Reading a minibinder's interface with a ferritin-like protein

The target is a ferritin-like diiron domain-containing protein from Nitrososphaerota, possibly just one domain of it. The site is largely helical, with an exposed aromatic patch flanked by charged side chains and loops. The starting binder has 63 residues and meets it with two helices. All structures here are computed rather than measured, so read every effect on binding as a prediction.

Target sequence: MGKMGKEIAGSGVEGTIEMLKTAYAGELSAFHYFWYVSQNIEGLGVLEQKFFEERADEELGHAKKVSVRLMQLGTNAKDDPSLWEQESGLGKLQPSRYLTLRSALEKALEFERSVIKLYNDLANNVKDKDHGSYHLALDLLDAELEDEQTIEDILAKLEIH

Starting binder: SRRRREAESEDEFLERLLESLIRYARESGGGSEDDDWLIDLIFFLAFRLRRRRRRRRRRRRRR

Each round makes swaps in the reference, meaning the best design so far, and is compared with it.

What is the verdict on L17V+S20D+L45Q? In the binder's first helix, L17 packs on target L28 and D79, and S20 hydrogen-bonds to D79. In the second, L45 rests on target F31. The prediction is unfavorable: weaker binding. The variant finds no reliable pose, so its contacts cannot be read. An acid beside D79 and a polar group against F31 are both plausible liabilities.

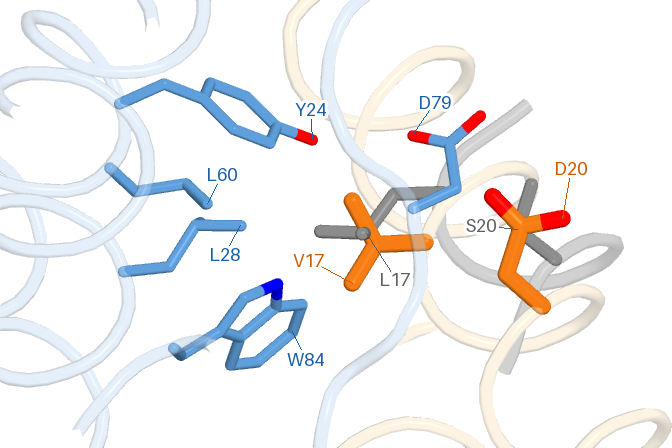
L17V and S20D near target L28 and D79, with old side chains gray, new ones orange and target residues blue. Dashes in these pictures mark polar contacts in a single prediction; the discussion ignores those that don't recur across predictions.

Is E10M+R48K a stronger binder? E10, in the first helix, only grazes target L60, while R48, in the second, forms a salt bridge with target D57. Yes, it is predicted to be stronger, and it becomes the reference. M10 packs on target K64, and K48 keeps the bridge while also lying against L60. Binder E8 gains contacts with target K64 and M71. Added nonpolar contact may explain the gain, though neither swap is tested alone.

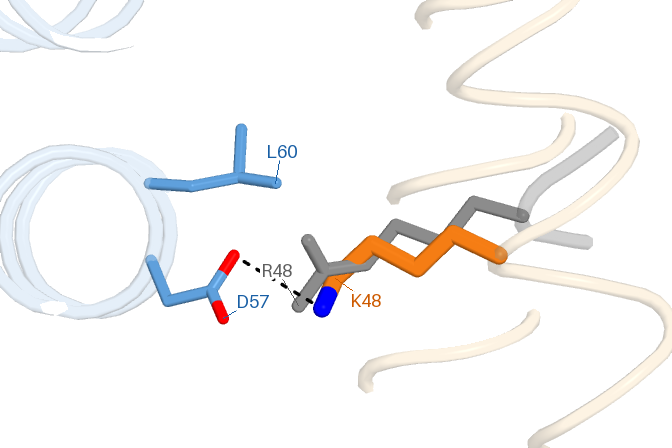
R48K with target D57 and L60.

What would you expect from W37L+D40F+K48H? In the second helix, W37 touches target H32 and Q94, D40 touches W35, and K48 pairs with D57 and packs on L60. The swaps probably weaken binding. L37 contacts target H32 and L93, and F40 packs on target Y36, but H48 hardly reaches D57. Histidine is shorter than lysine and mostly uncharged, so the lost salt bridge is one likely cost.

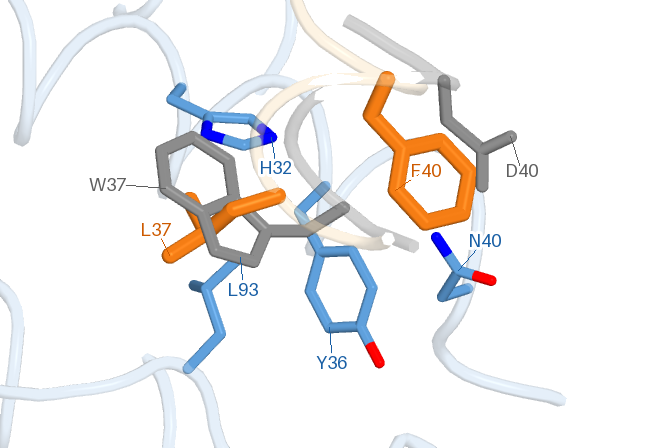
W37L and D40F near target H32, Y36 and L93, with the old binder laid onto the new pose.

Will R16A+L17Q+Y24R let the binder engage more strongly? R16 hydrogen-bonds to target S67 and pairs with D79, L17 packs on L28 and D79, and the binder's Y24 lies on target P81 and S82. No, predicted binding is far weaker, and no dependable pose emerges. Removing polar bonds and nonpolar packing together may leave the first helix too little to hold on to.

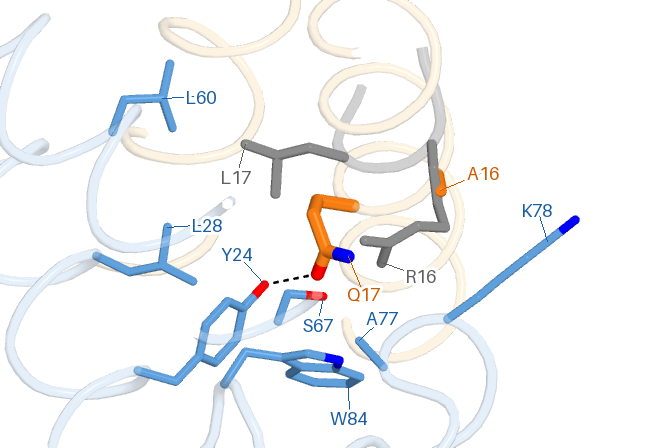
L17Q and R16A near target Y24, L28 and S67.

How does S9E fare? S9, early in the first helix, just brushes target K64. The computed effect is favorable, and this stronger variant is the new reference. E9 forms a salt bridge with K64, presumably because glutamate supplies both the reach and the charge that serine lacks. This lone swap wins even though binder E8 loses its contacts and R16 trades its bridge to target D79 for packing on M71.

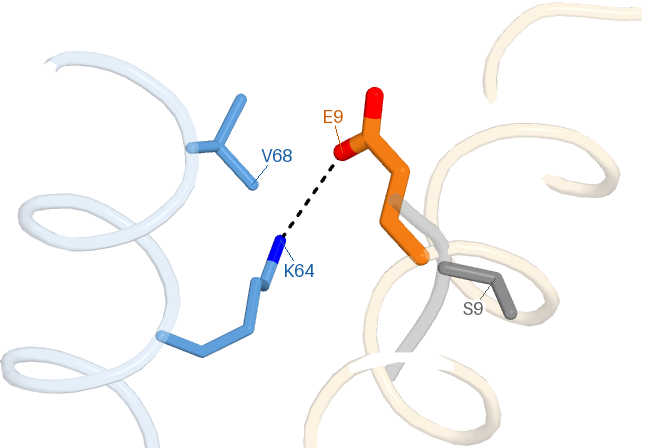
S9E with target K64 and V68.

Does R16M+W37F make a stronger binder? R16 hydrogen-bonds to target S67 and packs on M71, while W37 spreads across target H32, P81, W84, L93 and Q94. No, it is predicted to be much weaker. M16 makes no lasting contact and F37 keeps only H32, while binder F13, D40 and L41 also lose packing. Methionine cannot replace arginine's hydrogen bond, and the smaller ring covers less surface, so both swaps may contribute.

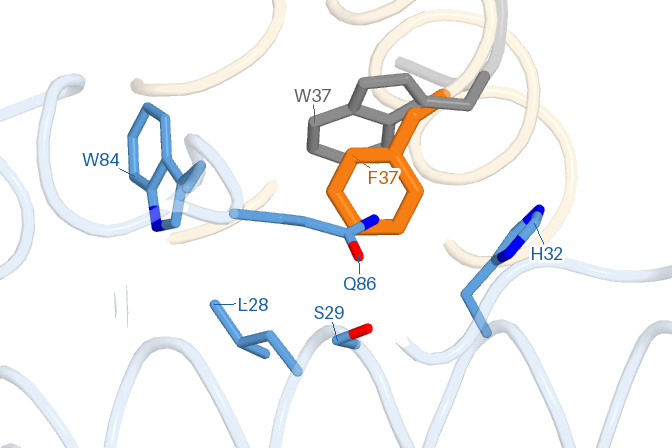
W37F near target L28, H32 and W84, with the old binder laid onto the new pose.

What should E9K+L17M+F44Y do to binding? E9 pairs with target K64, L17 packs on L28 and D79, and F44, in the second helix, sits on target F31 and W35. They are expected to weaken it. K9 scarcely meets K64, and binder S20 loses its hydrogen bond to D79. New contacts do appear: M17 reaches target W84, Y44 hydrogen-bonds to D57, and binder E6 pairs with K64. Placing lysine beside lysine may outweigh these gains.

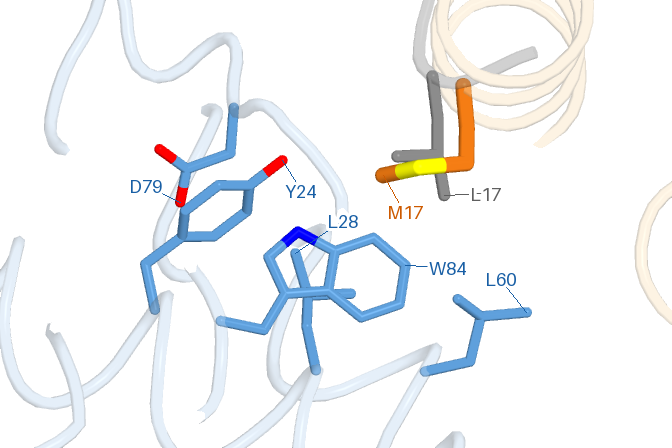
L17M near target L28, D79 and W84.

Will D34H+F44L tighten the hold? D34, in the loop between the binder's helices, is in faint contact with target Q94, and F44 packs on F31 and W35. No, modelled binding is about the same, so the reference stays. H34 touches target S82, and L44 keeps the same aromatic partners. This suggests that position 44 can do its job with a nonpolar side chain that has no ring.

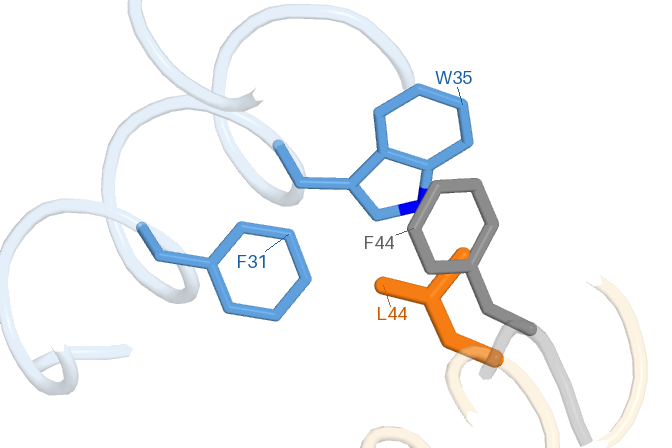
F44L with target F31 and W35.

What is the verdict on L14I+F44W+R63S? L14, in the first helix, packs on target L60, F44 lies on F31 and W35, and R63, at the binder's tail end, has no stable contact. The prediction is stronger binding, and all three swaps carry forward. I14 and W44 keep the same partners, and S63 stays free. Binder M10 gains target G61 and binder Y24 gains D80, while R16 and W37 lose some packing. Tryptophan may cover the aromatic patch better, but the contacts do not settle the cause.

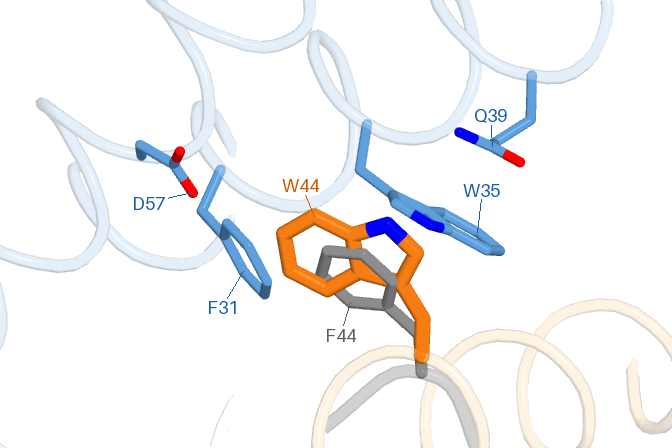
F44W near target F31, W35, Q39 and D57.

Is L41I a stronger binder? L41, in the second helix, packs on target F31 and W35. No, it is predicted to be weaker. I41 keeps those partners and adds H32, while binder W37 regains target Q94 and binder Y24 loses D80. The contacts offer no clear explanation. Isoleucine branches close to the backbone, which may suit this helix or this patch less well.

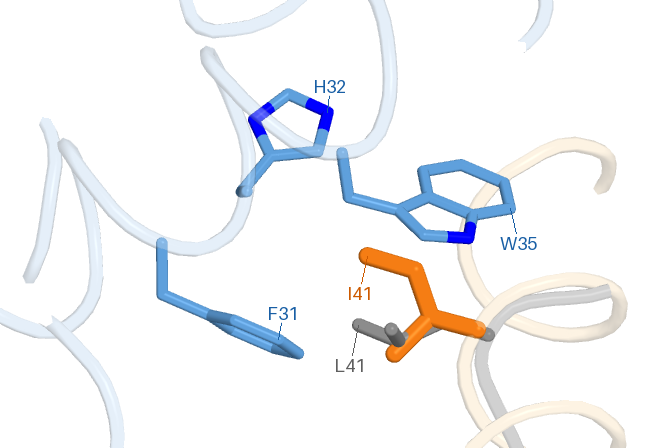
L41I with target F31, H32 and W35.

What would you expect from F13Y+L17V+D40N? F13, in the first helix, nestles among target Y24, L60, A63, K64 and S67. L17 touches D79, and D40 touches W35. Probably no real change in binding, and the reference stands. Y13 hydrogen-bonds to target Y24 but leaves S67, V17 loses steady contact, and N40 stays on W35. Gains and losses may cancel. Valine at 17 is tolerated here, which hints that its companions mattered in the first round.

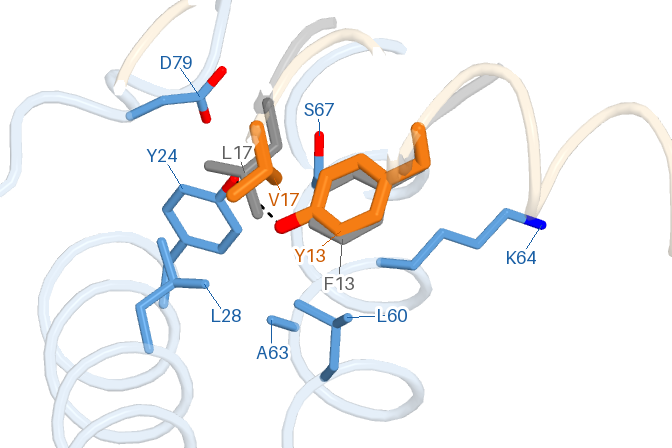
F13Y and L17V near target Y24, L60, K64 and D79.

Will E6D+Y24A strengthen the interaction? In the first helix, E6 skims target K64, and the binder's Y24 rests on target D80, P81 and S82. No, the variant is predicted to bind about as well, and it is not kept. D6 remains marginal, and A24 touches only P81. The tyrosine ring apparently adds little, despite the surface it covers.

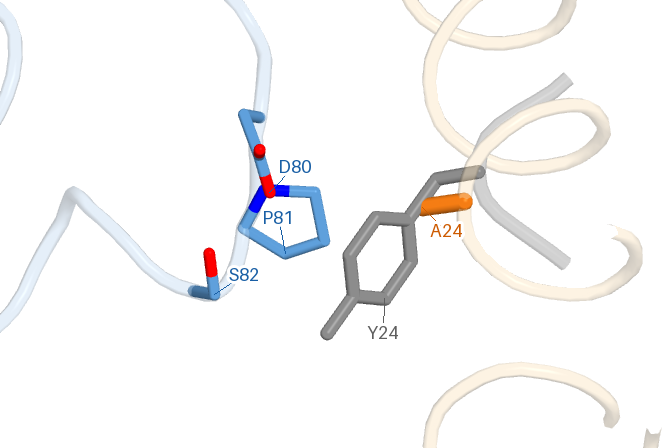
Binder Y24A with target D80, P81 and S82.

How does F13L+D40P+F43A fare? F13 packs on target Y24, L60, A63, K64 and S67. In the second helix, D40 touches target W35 and F43 has no persistent partner. The modelled effect is favorable, making this stronger variant the reference. L13 keeps target Y24, A63 and K64, P40 packs on W35, and A43 stays clear. Binder E9 now also packs on target K64 and V68, though M10, S20 and L21 lose contacts. Proline's nonpolar ring may suit W35 better than an acid does, but no swap can be credited alone.

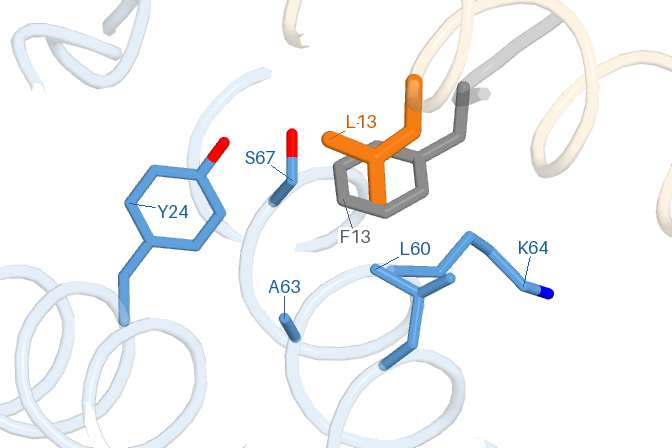
F13L near target Y24, L60, A63, K64 and S67.

Does L13F+L21I+L41M make a stronger binder? L13 packs on target Y24, A63 and K64, L21 in the same helix touches P81, and L41 sits on F31 and W35. No, predicted binding is about equal, and the reference stays. F13 regains target L60 and S67, I21 adds W84, and M41 adds H32 and W84. Binder E9 loses its packing, and W37 shifts from target Y36 toward P81 and W84. Touching more residues need not mean a better fit.

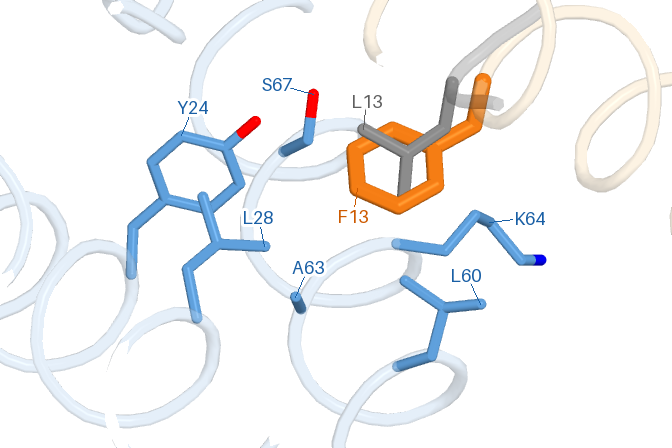
L13F near target Y24, L60, A63, K64 and S67.

What should L17F+K48E do to binding? L17 fits against target L28, D79 and W84, and K48 pairs with D57. They are expected to weaken it greatly, and the variant settles into no trustworthy pose. Glutamate would turn the attraction to D57 into repulsion, and phenylalanine may crowd the space that leucine fills.

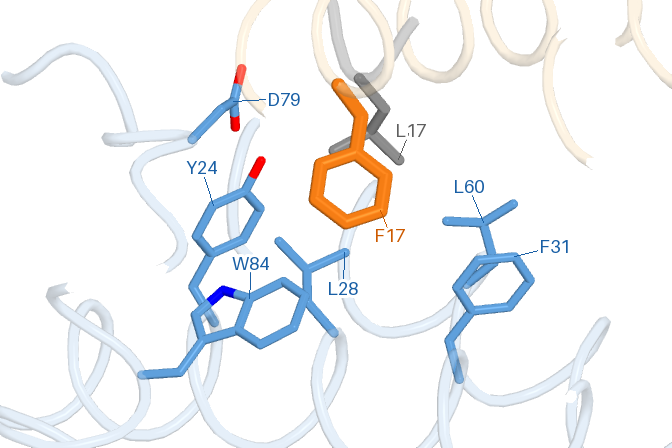
L17F near target L28, D79 and W84.

Will S20K+D36G+L45Y let the binder engage more strongly? S20 touches target D79, D36 in the second helix forms a salt bridge with target R97, and L45 packs on F31. No, computed binding is far weaker, with the pose left uncertain. Glycine gives up the bridge and may loosen the helix, while lysine and tyrosine may be too large for their places.

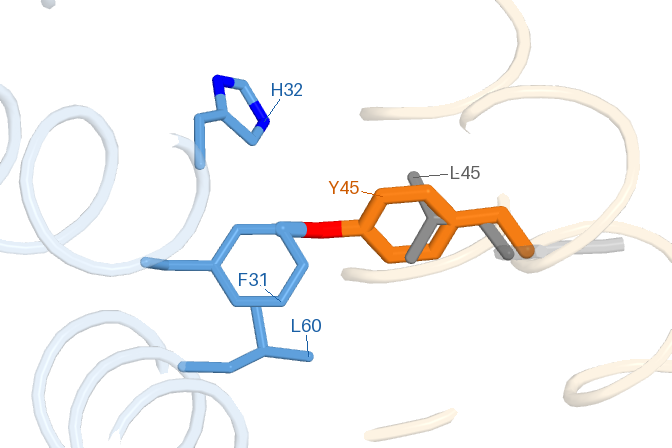
L45Y near target F31, H32 and L60.

The best design overall comes from round 13 and carries S9E+E10M+F13L+L14I+D40P+F43A+F44W+R48K+R63S. It is predicted to bind far better than the start, with a confidently modelled interface.

Final binder: SRRRREAEEMDELIERLLESLIRYARESGGGSEDDDWLIPLIAWLAFKLRRRRRRRRRRRRRS

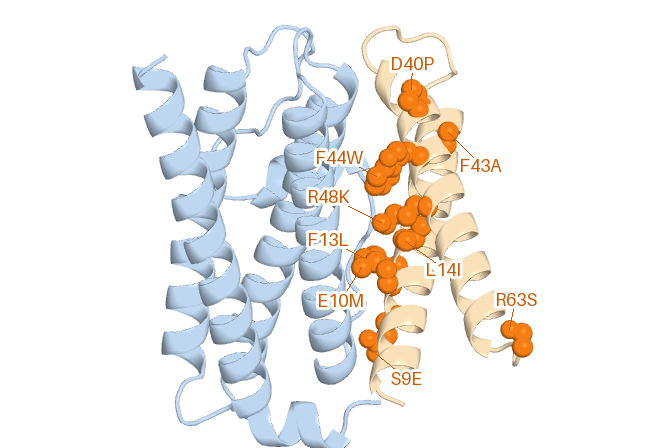
The whole final complex, with the target pale blue, the binder pale orange and side chains that differ from the start as orange spheres.

What does this target want? The predictions favor nonpolar packing framed by complementary charges. The binder's second helix covers target F31 and W35 with L41, L45 and a sizeable hydrophobe at 44, with P40 alongside and W37 reaching target H32 and Y36. The first helix offers M10 to target L60 and K64, leucine or an aromatic at 13 to target Y24 and A63, and L17 to target L28 and W84. Around this core, the predictions favor glutamate at 9 for target K64, lysine at 48 for D57, arginine at 16 for S67 and D79, and aspartate at 36 for R97.

They disfavor isoleucine at 41 and designs that put like charges opposite K64 or D57, shrink W37, add a charge at 20, or place glutamine or an aromatic at 17 or 45. Binder positions 6 and 24 look more forgiving. Only S9E and L41I are tested alone, so the other preferences are inferred from combined swaps.